# A nanobody against a Rotaria AB hydrolase-1 domain protein

The target is an AB hydrolase-1 domain-containing protein from Rotaria sp. Silwood2, possibly one domain of a longer chain.

Target sequence: MDSRAHGRSSSSSVNITYDLMTSDVVSLLDYLGFSKIHFVGWSDGGIIGLNLAMNYPDTLYSLFAFAAHYYSSGGNNAYMPPVFAAYFKRTQAEYEAFNPNKPYEIFLNDLLTMWANYPKWAKVDFEKIPSDLPVWIVAGDHEEVINREQTDTMAGWISQAGELILL

Starting nanobody (VHH): QVQLQESGGGLVQPGGSLRLSCAASGSISGFLLMGWYRQVPGKERELVATILDDGTTFFADSARGRFTISRGNAKNTVYLQMNNLKPEDTAVYYCWSMKNFGLPGFTWGQGTQVTVSS

Here is the predicted structure of the unmutated complex.
Amino acid sequence: MDSRAHGRSSSSSVNITYDLMTSDVVSLLDYLGFSKIHFVGWSDGGIIGLNLAMNYPDTLYSLFAFAAHYYSSGGNNAYMPPVFAAYFKRTQAEYEAFNPNKPYEIFLNDLLTMWANYPKWAKVDFEKIPSDLPVWIVAGDHEEVINREQTDTMAGWISQAGELILL
Amino acid sequence: QVQLQESGGGLVQPGGSLRLSCAASGSISGFLLMGWYRQVPGKERELVATILDDGTTFFADSARGRFTISRGNAKNTVYLQMNNLKPEDTAVYYCWSMKNFGLPGFTWGQGTQVTVSS
């Protein structure tokens, strides 16, 4: 029986792209010989960190999820510091250098689709996170990219979590 | 802060055409991407078309060949020309933008309804 049916097939709140990126992180840790790590994730990295905590908690000593959200429609109209604009352009250049024969259009369309629709987590998904795993849910003030409701909700759903609001 | 307003939706017969407009209030210089999503209730949002700051355009397979996307000149407006419309194109169409600093956030419009039926 395909083991993926047990680990991935039933979650309505986790899209395949985040699941794939999360499994790639696990594969990288196995390749490097690390059994457990402290994870700090920003934006999509924060969402991947939460996915690790839900589905591969034995890989984590602790999680710091910065500017993550649990539901894609909770995104925002806020702007980010200029460093994020440079990051976005660098990501395109890195993709083209690493993937010279694959259309950037397909990559960008997939990424934009993922951001418009995922994640779609509910409280039950956060209940998968072991209560002994240290978790910090971090965001800036309400002028930041992520709606404060997202941060407050996730911190409330993870009973052991700390919540940090940075200025 | 950019705010977006969609217009141009409506009821159209199969095979017909519509032109959607998305007007931005505020400066749109320096944004990286603008485009259109559509959503049928109960389904995921579908990317329809994207236009980059250099004029490059991308399309979903369902739209390629029938739709075109363009920017108005001075450039507070993005247009989606939709030709040969099919009942499957019925949805709420949302304009969106990602200005300079949009990761992970999008700026969304309020949506305009397109209904294709006889």

The site combines helical surfaces with neighbouring loops. Initially, binder CDR1 lies against target F88 and K89, CDR2 and the framework follow target E105 to Y118, and CDR3 reaches target M80 and W115. Numbering is sequential along each chain.

All structures and binding effects here are model predictions, and experiments could disagree. Each trial mutates the parent, the best binder so far.

## CDR2 and the helical face

Trial 1 is L52M/F59Y. Binder L52 in CDR2 has no stable target contact, and the F59 backbone hydrogen-bonds to target E105. The thing to know about this pair is that it leaves the predicted interaction about the same, so the parent stays. M52 reaches target K89, and the Y59 backbone bonds to target E105 and N109. Backbone bonding may explain why either ring serves at 59.

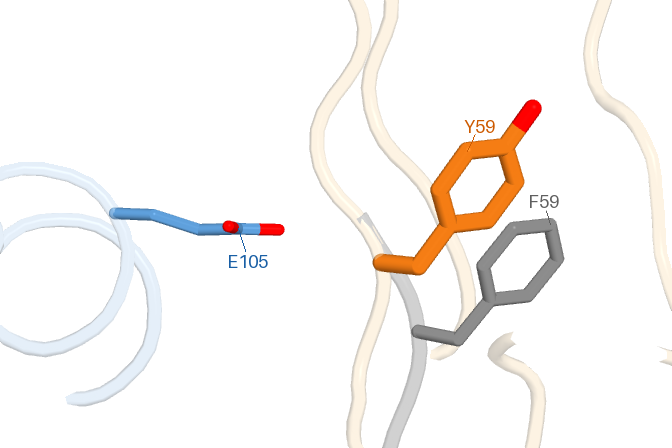
Binder F59Y beside target E105, with the old side chain gray, the new one orange and target residues blue. In every panel, a dashed line is a polar contact in that particular model; the text goes by what most predictions agree on, which may be fewer bonds.

Trial 2 is F58H/N100Y. Binder F58 in CDR2 rests on target E105 and L108, while N100 in CDR3 grazes target F84. In this variant, predicted recognition is poorer than in the parent, which is kept. The modelled complex is too uncertain to assign contacts. Polar histidine may suit target L108 less well, but either mutation could be responsible.

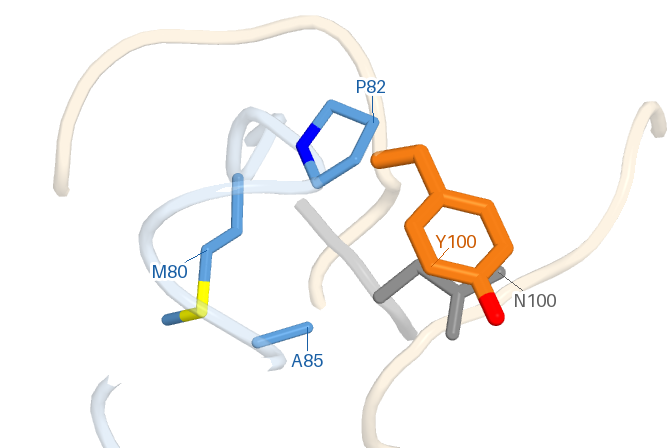
Binder N100Y with target M80, P82 and A85.

Trial 3 is L52S, at the CDR2 leucine that has no stable partner. The binder is predicted to be looser, and the mutation is dropped. No reliable placement emerges, so contacts cannot explain the loss. A polar group here might disturb the loop itself.

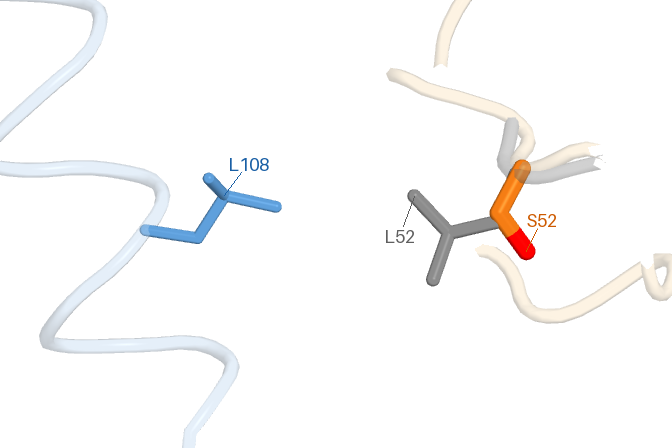
Binder L52S with target L108.

## CDR3 and the region around target W115

Trial 4 is L103Y, replacing a CDR3 leucine that lies against target W115. With this mutation, the binder is expected to hold the target about as strongly, so the parent stays. Y103 contacts target V145 instead, apparently trading one nonpolar contact for another.

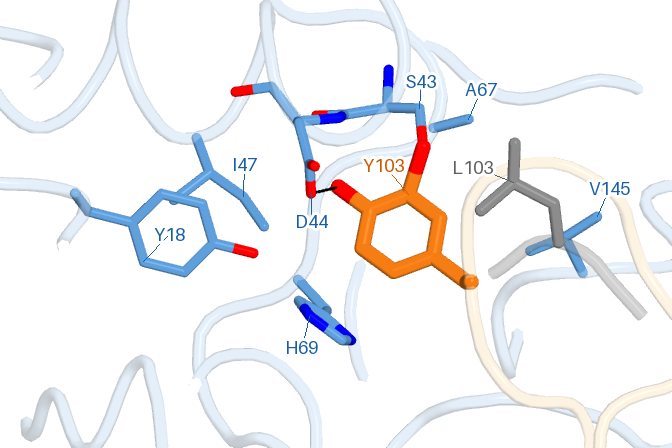
Binder L103Y with target S43, D44, I47 and V145.

Trial 5 is L33P/F101Y. Binder L33 in CDR1 touches target F88, and F101 in CDR3 touches target M80. The pair weakens the predicted interaction and is discarded. Its placement is unreliable. Proline could distort the end of CDR1, or the added hydroxyl could fit poorly in nonpolar surroundings.

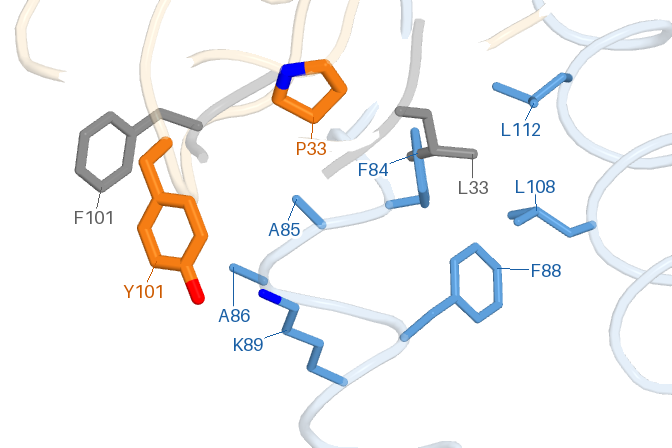
Binder L33P/F101Y with target F84, F88, K89 and L108.

Trial 6 is K99I/L103P, both in CDR3. Binder K99 has no lasting contact, and L103 meets target W115. Predicted recognition improves, and this variant becomes the parent. I99 lies along target A78, Y79 and M80, while P103 touches target D44 and W115. Binder T107 also gains a hydrogen bond to target N77. Isoleucine plausibly suits the nonpolar loop surface and proline may stiffen CDR3, though their contributions are not separated.

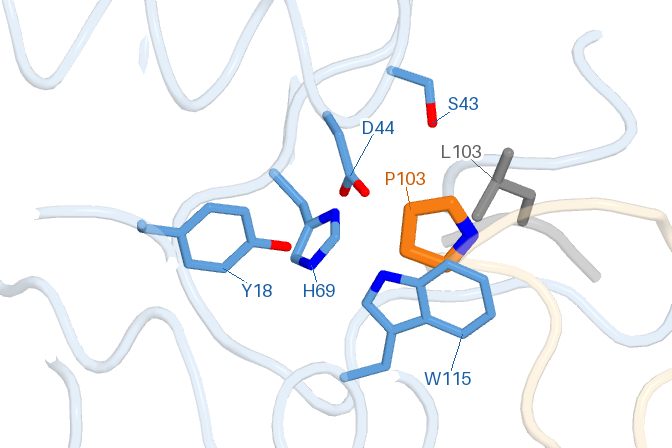
Binder L103P with target S43, D44, H69 and W115.

Trial 7 is N100W/G102V, also in CDR3. Binder N100 now contacts target V145, and G102 brushes target W115. The binder is predicted to be on par with the parent, which stays. The binder shifts, bringing W100 against target F84 and V102 against target W42 and S43. New contacts elsewhere seem offset by losses, including the bond from binder T107 to target N77.

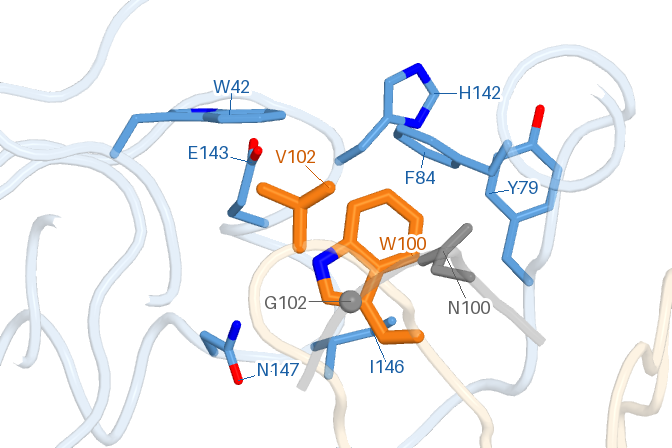
Binder N100W/G102V with target W42, Y79, F84 and I146.

Trial 8 is L52A/P104G. Binder L52 still lacks a stable partner, while P104 in CDR3 sits against target H69, V145 and I146. With these mutations, the binder is expected to bind more strongly, and both are carried forward. A52 has no stable contact either, and G104 only skims the proline's former partners and target G75. Elsewhere, binder S29, M98 and N100 gain contacts with target Y79, L112 and F84, respectively. Glycine may let CDR3 settle more comfortably, but alanine could also contribute.

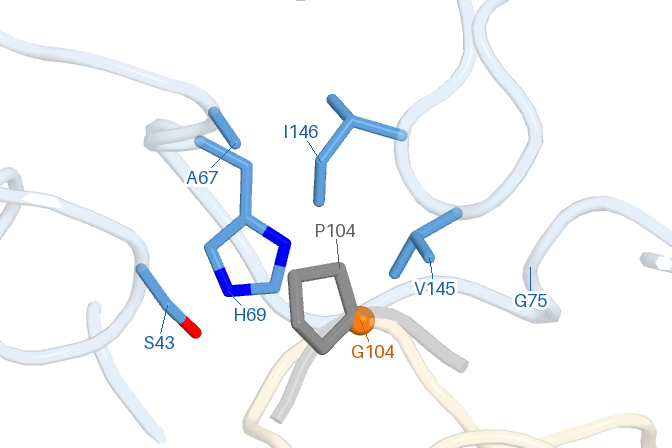
Binder P104G with target H69, G75, V145 and I146.

## The helical face and the loop around target A78

Trial 9 is F58M. The CDR2 phenylalanine now covers target Y104, E105 and L108. The mutation leaves the predicted interaction essentially unchanged and is not kept. M58 retains target E105 and L108, suggesting that a flexible hydrophobic chain can replace the ring.

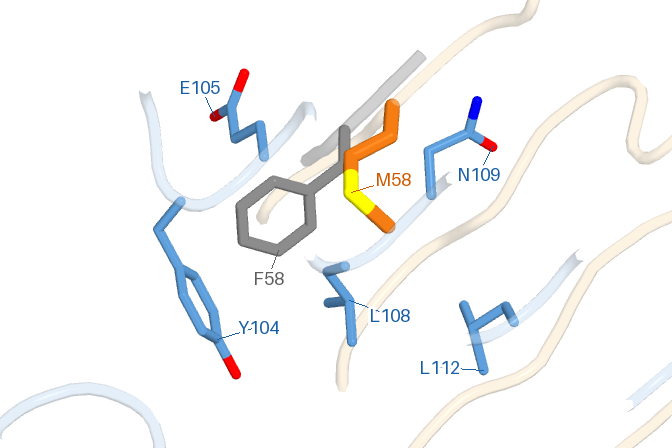
Binder F58M with target Y104, E105 and L108.

Trial 10 is M98K, replacing a CDR3 methionine that touches target L112 and W115. Predicted recognition is improved, making this the new parent. K98 keeps only target L112, presumably through its hydrocarbon stem. Binder V2 and G30 gain backbone-to-backbone hydrogen bonds with target N76 and A78, respectively, and binder F31 meets target A78. A salt bridge from binder D54 to target K89 is lost. The benefit seems indirect, and lysine's own contact does not explain it.

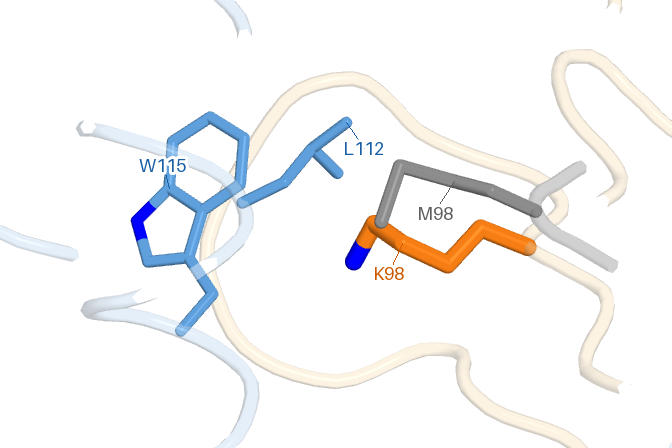
Binder M98K with target L112 and W115.

Trial 11 is F31I/I99K. Binder F31 in CDR1 touches target A78, while I99 spans target N77 to M80, E144 and V145. The binder is predicted to be far looser, so the parent stays. I31 has no stable contact, K99 retains only target M80, and binder Q1 and V2 lose their bonds to target N76. Lysine's charge probably suits this sheltered position poorly, though losing the ring at 31 may also matter.

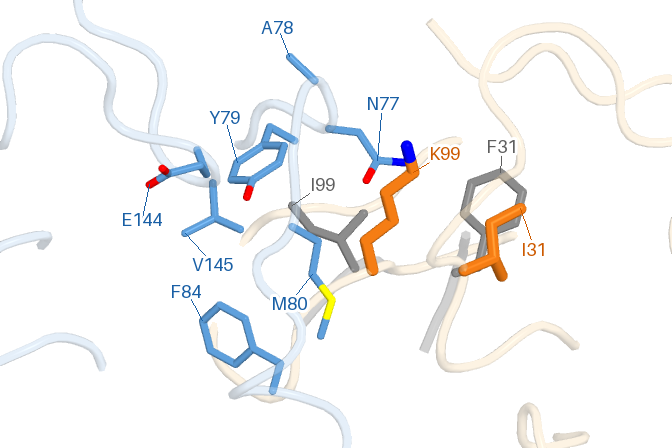
Binder F31I/I99K with target A78, Y79, M80 and V145.

## CDR3 and its surrounding target loops

Trial 12 is A52Q/G104E. Binder A52 lightly touches target F88, and G104 skims target H69, V145 and I146. With this pair, the binder is expected to bind less strongly, and neither mutation is kept. Q52 rests on target F88, while E104 hydrogen-bonds to target S43 and contacts V145 and I146. However, binder G30 and F31 lose target A78, and binder L32 loses target A85. The larger side chains may fit at the expense of CDR1.

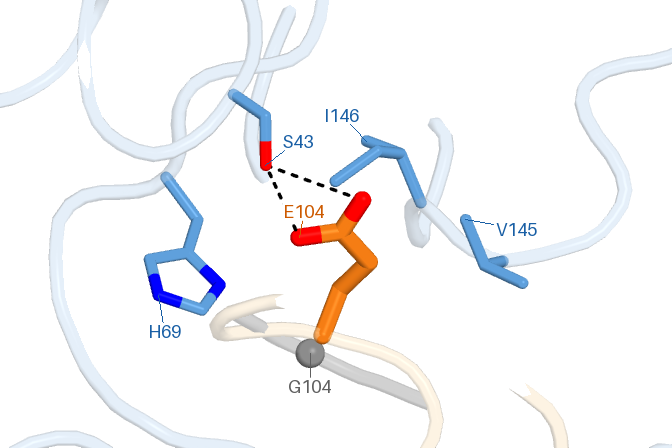
Binder G104E with target S43, H69, V145 and I146.

Trial 13 is P103R. The CDR3 proline nestles among target S43, D44, I47 and W115. The thing to know about this mutation is that it greatly weakens the predicted interaction, so it is dropped. R103 contacts target D44, I47, H69 and W115 and hydrogen-bonds to the target backbone at W115 and Y118. Meanwhile, binder V2 loses its bond to target N76, and binder T50 and K98 lose target L112. Since tyrosine is tolerated here in an earlier parent, burying a charge may matter more than size alone.

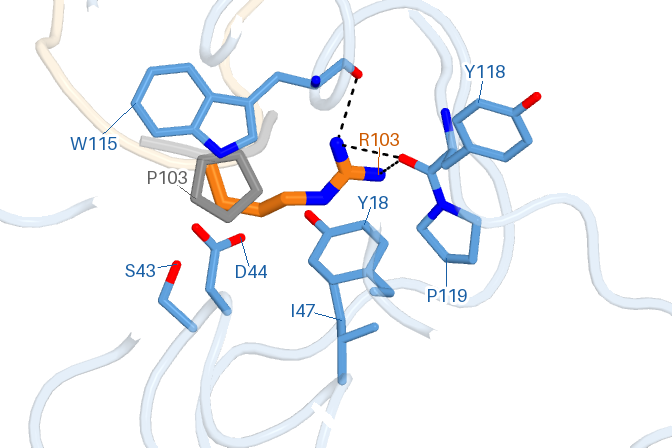
Binder P103R with target D44, I47, W115 and Y118.

Trial 14 is K98M/I99K, restoring the starting residues at both CDR3 positions. Binder K98 touches target L112, and I99 spans target N77 to M80, E144 and V145. Predicted recognition is far poorer, and the parent stays. M98 regains target W115. K99 contacts target N77, Y79 and M80, with a backbone bond to N77, but loses A78, E144 and V145. Binder Q1 and V2 again release target N76. Both trials that restore K99 fare badly, pointing to a preference for isoleucine, although neither isolates it.

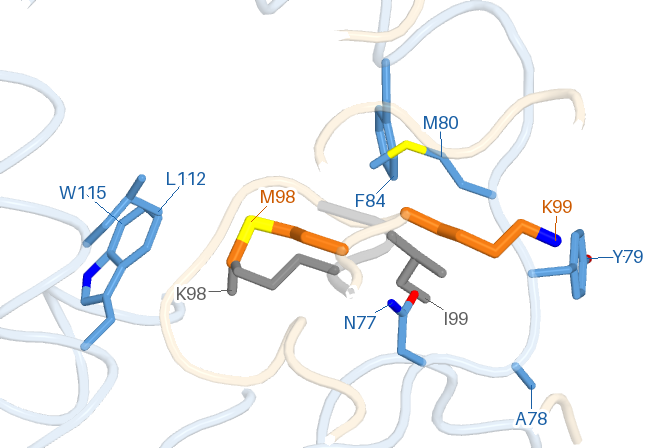
Binder K98M/I99K with target N77, Y79, M80, L112 and W115.

Trial 15 is T57H/G104P. Binder T57 in CDR2 grazes target E105, and G104 skims target H69, V145 and I146. The binder is predicted to be looser, so the parent is retained. H57 remains marginal, while P104 presses more closely on glycine's partners. Binder G105 loses its backbone bond with target V145, binder K98 loses target L112, and binder I99 loses target E144. Proline may restrict the backbone shape these contacts need, though H57 cannot be excluded.

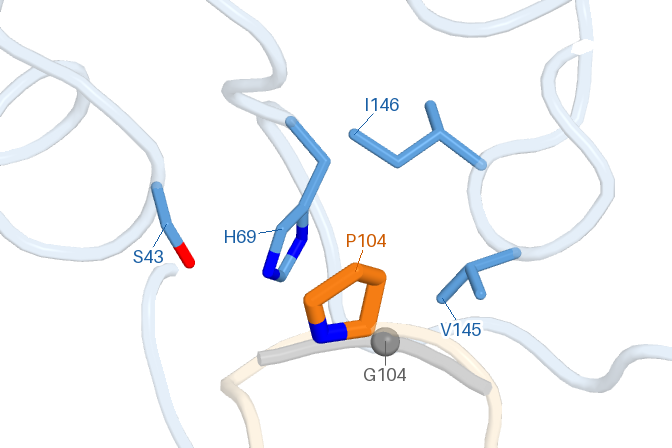
Binder G104P with target S43, H69, V145 and I146.

## The whole interface

The best design comes from trial 10 and carries L52A/M98K/K99I/L103P/P104G. It is predicted to bind far better than the start, with a confidently modelled interface.

Final sequence: QVQLQESGGGLVQPGGSLRLSCAASGSISGFLLMGWYRQVPGKERELVATIADDGTTFFADSARGRFTISRGNAKNTVYLQMNNLKPEDTAVYYCWSKINFGPGGFTWGQGTQVTVSS

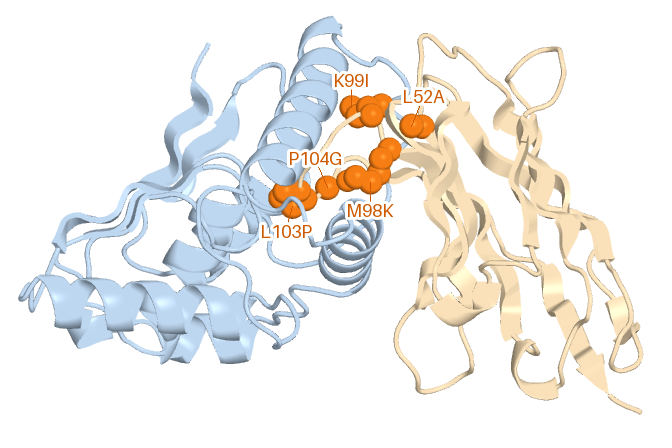
The final complex, with the target pale blue, the binder pale orange and side chains that differ from the start as orange spheres.

The predictions favor a largely nonpolar CDR3 at the centre. Binder I99 covers target N77 to M80 and V145, compact P103 fits beside target D44 and W115, and F101 lies among target Y87, F88, L108 and W115. Lysine is preferred to methionine at binder 98, and glycine appears best at 104.

Around this core, binder V2, S29, G30, G105 and F106 make backbone bonds to the target loops. On the helical face, binder 58 accepts phenylalanine or methionine, and alanine suffices at 52. The untested framework adds hydrogen bonds from binder Y37, E44 and R45 and a salt bridge from binder R64 to target E105.

The predictions argue against arginine at binder 103 and serine at 52. From paired mutations, they also disfavor lysine at 99 and glutamate or proline at 104. Above all, they discourage gaining a local contact at the cost of the backbone bonds to target N76, A78 and V145.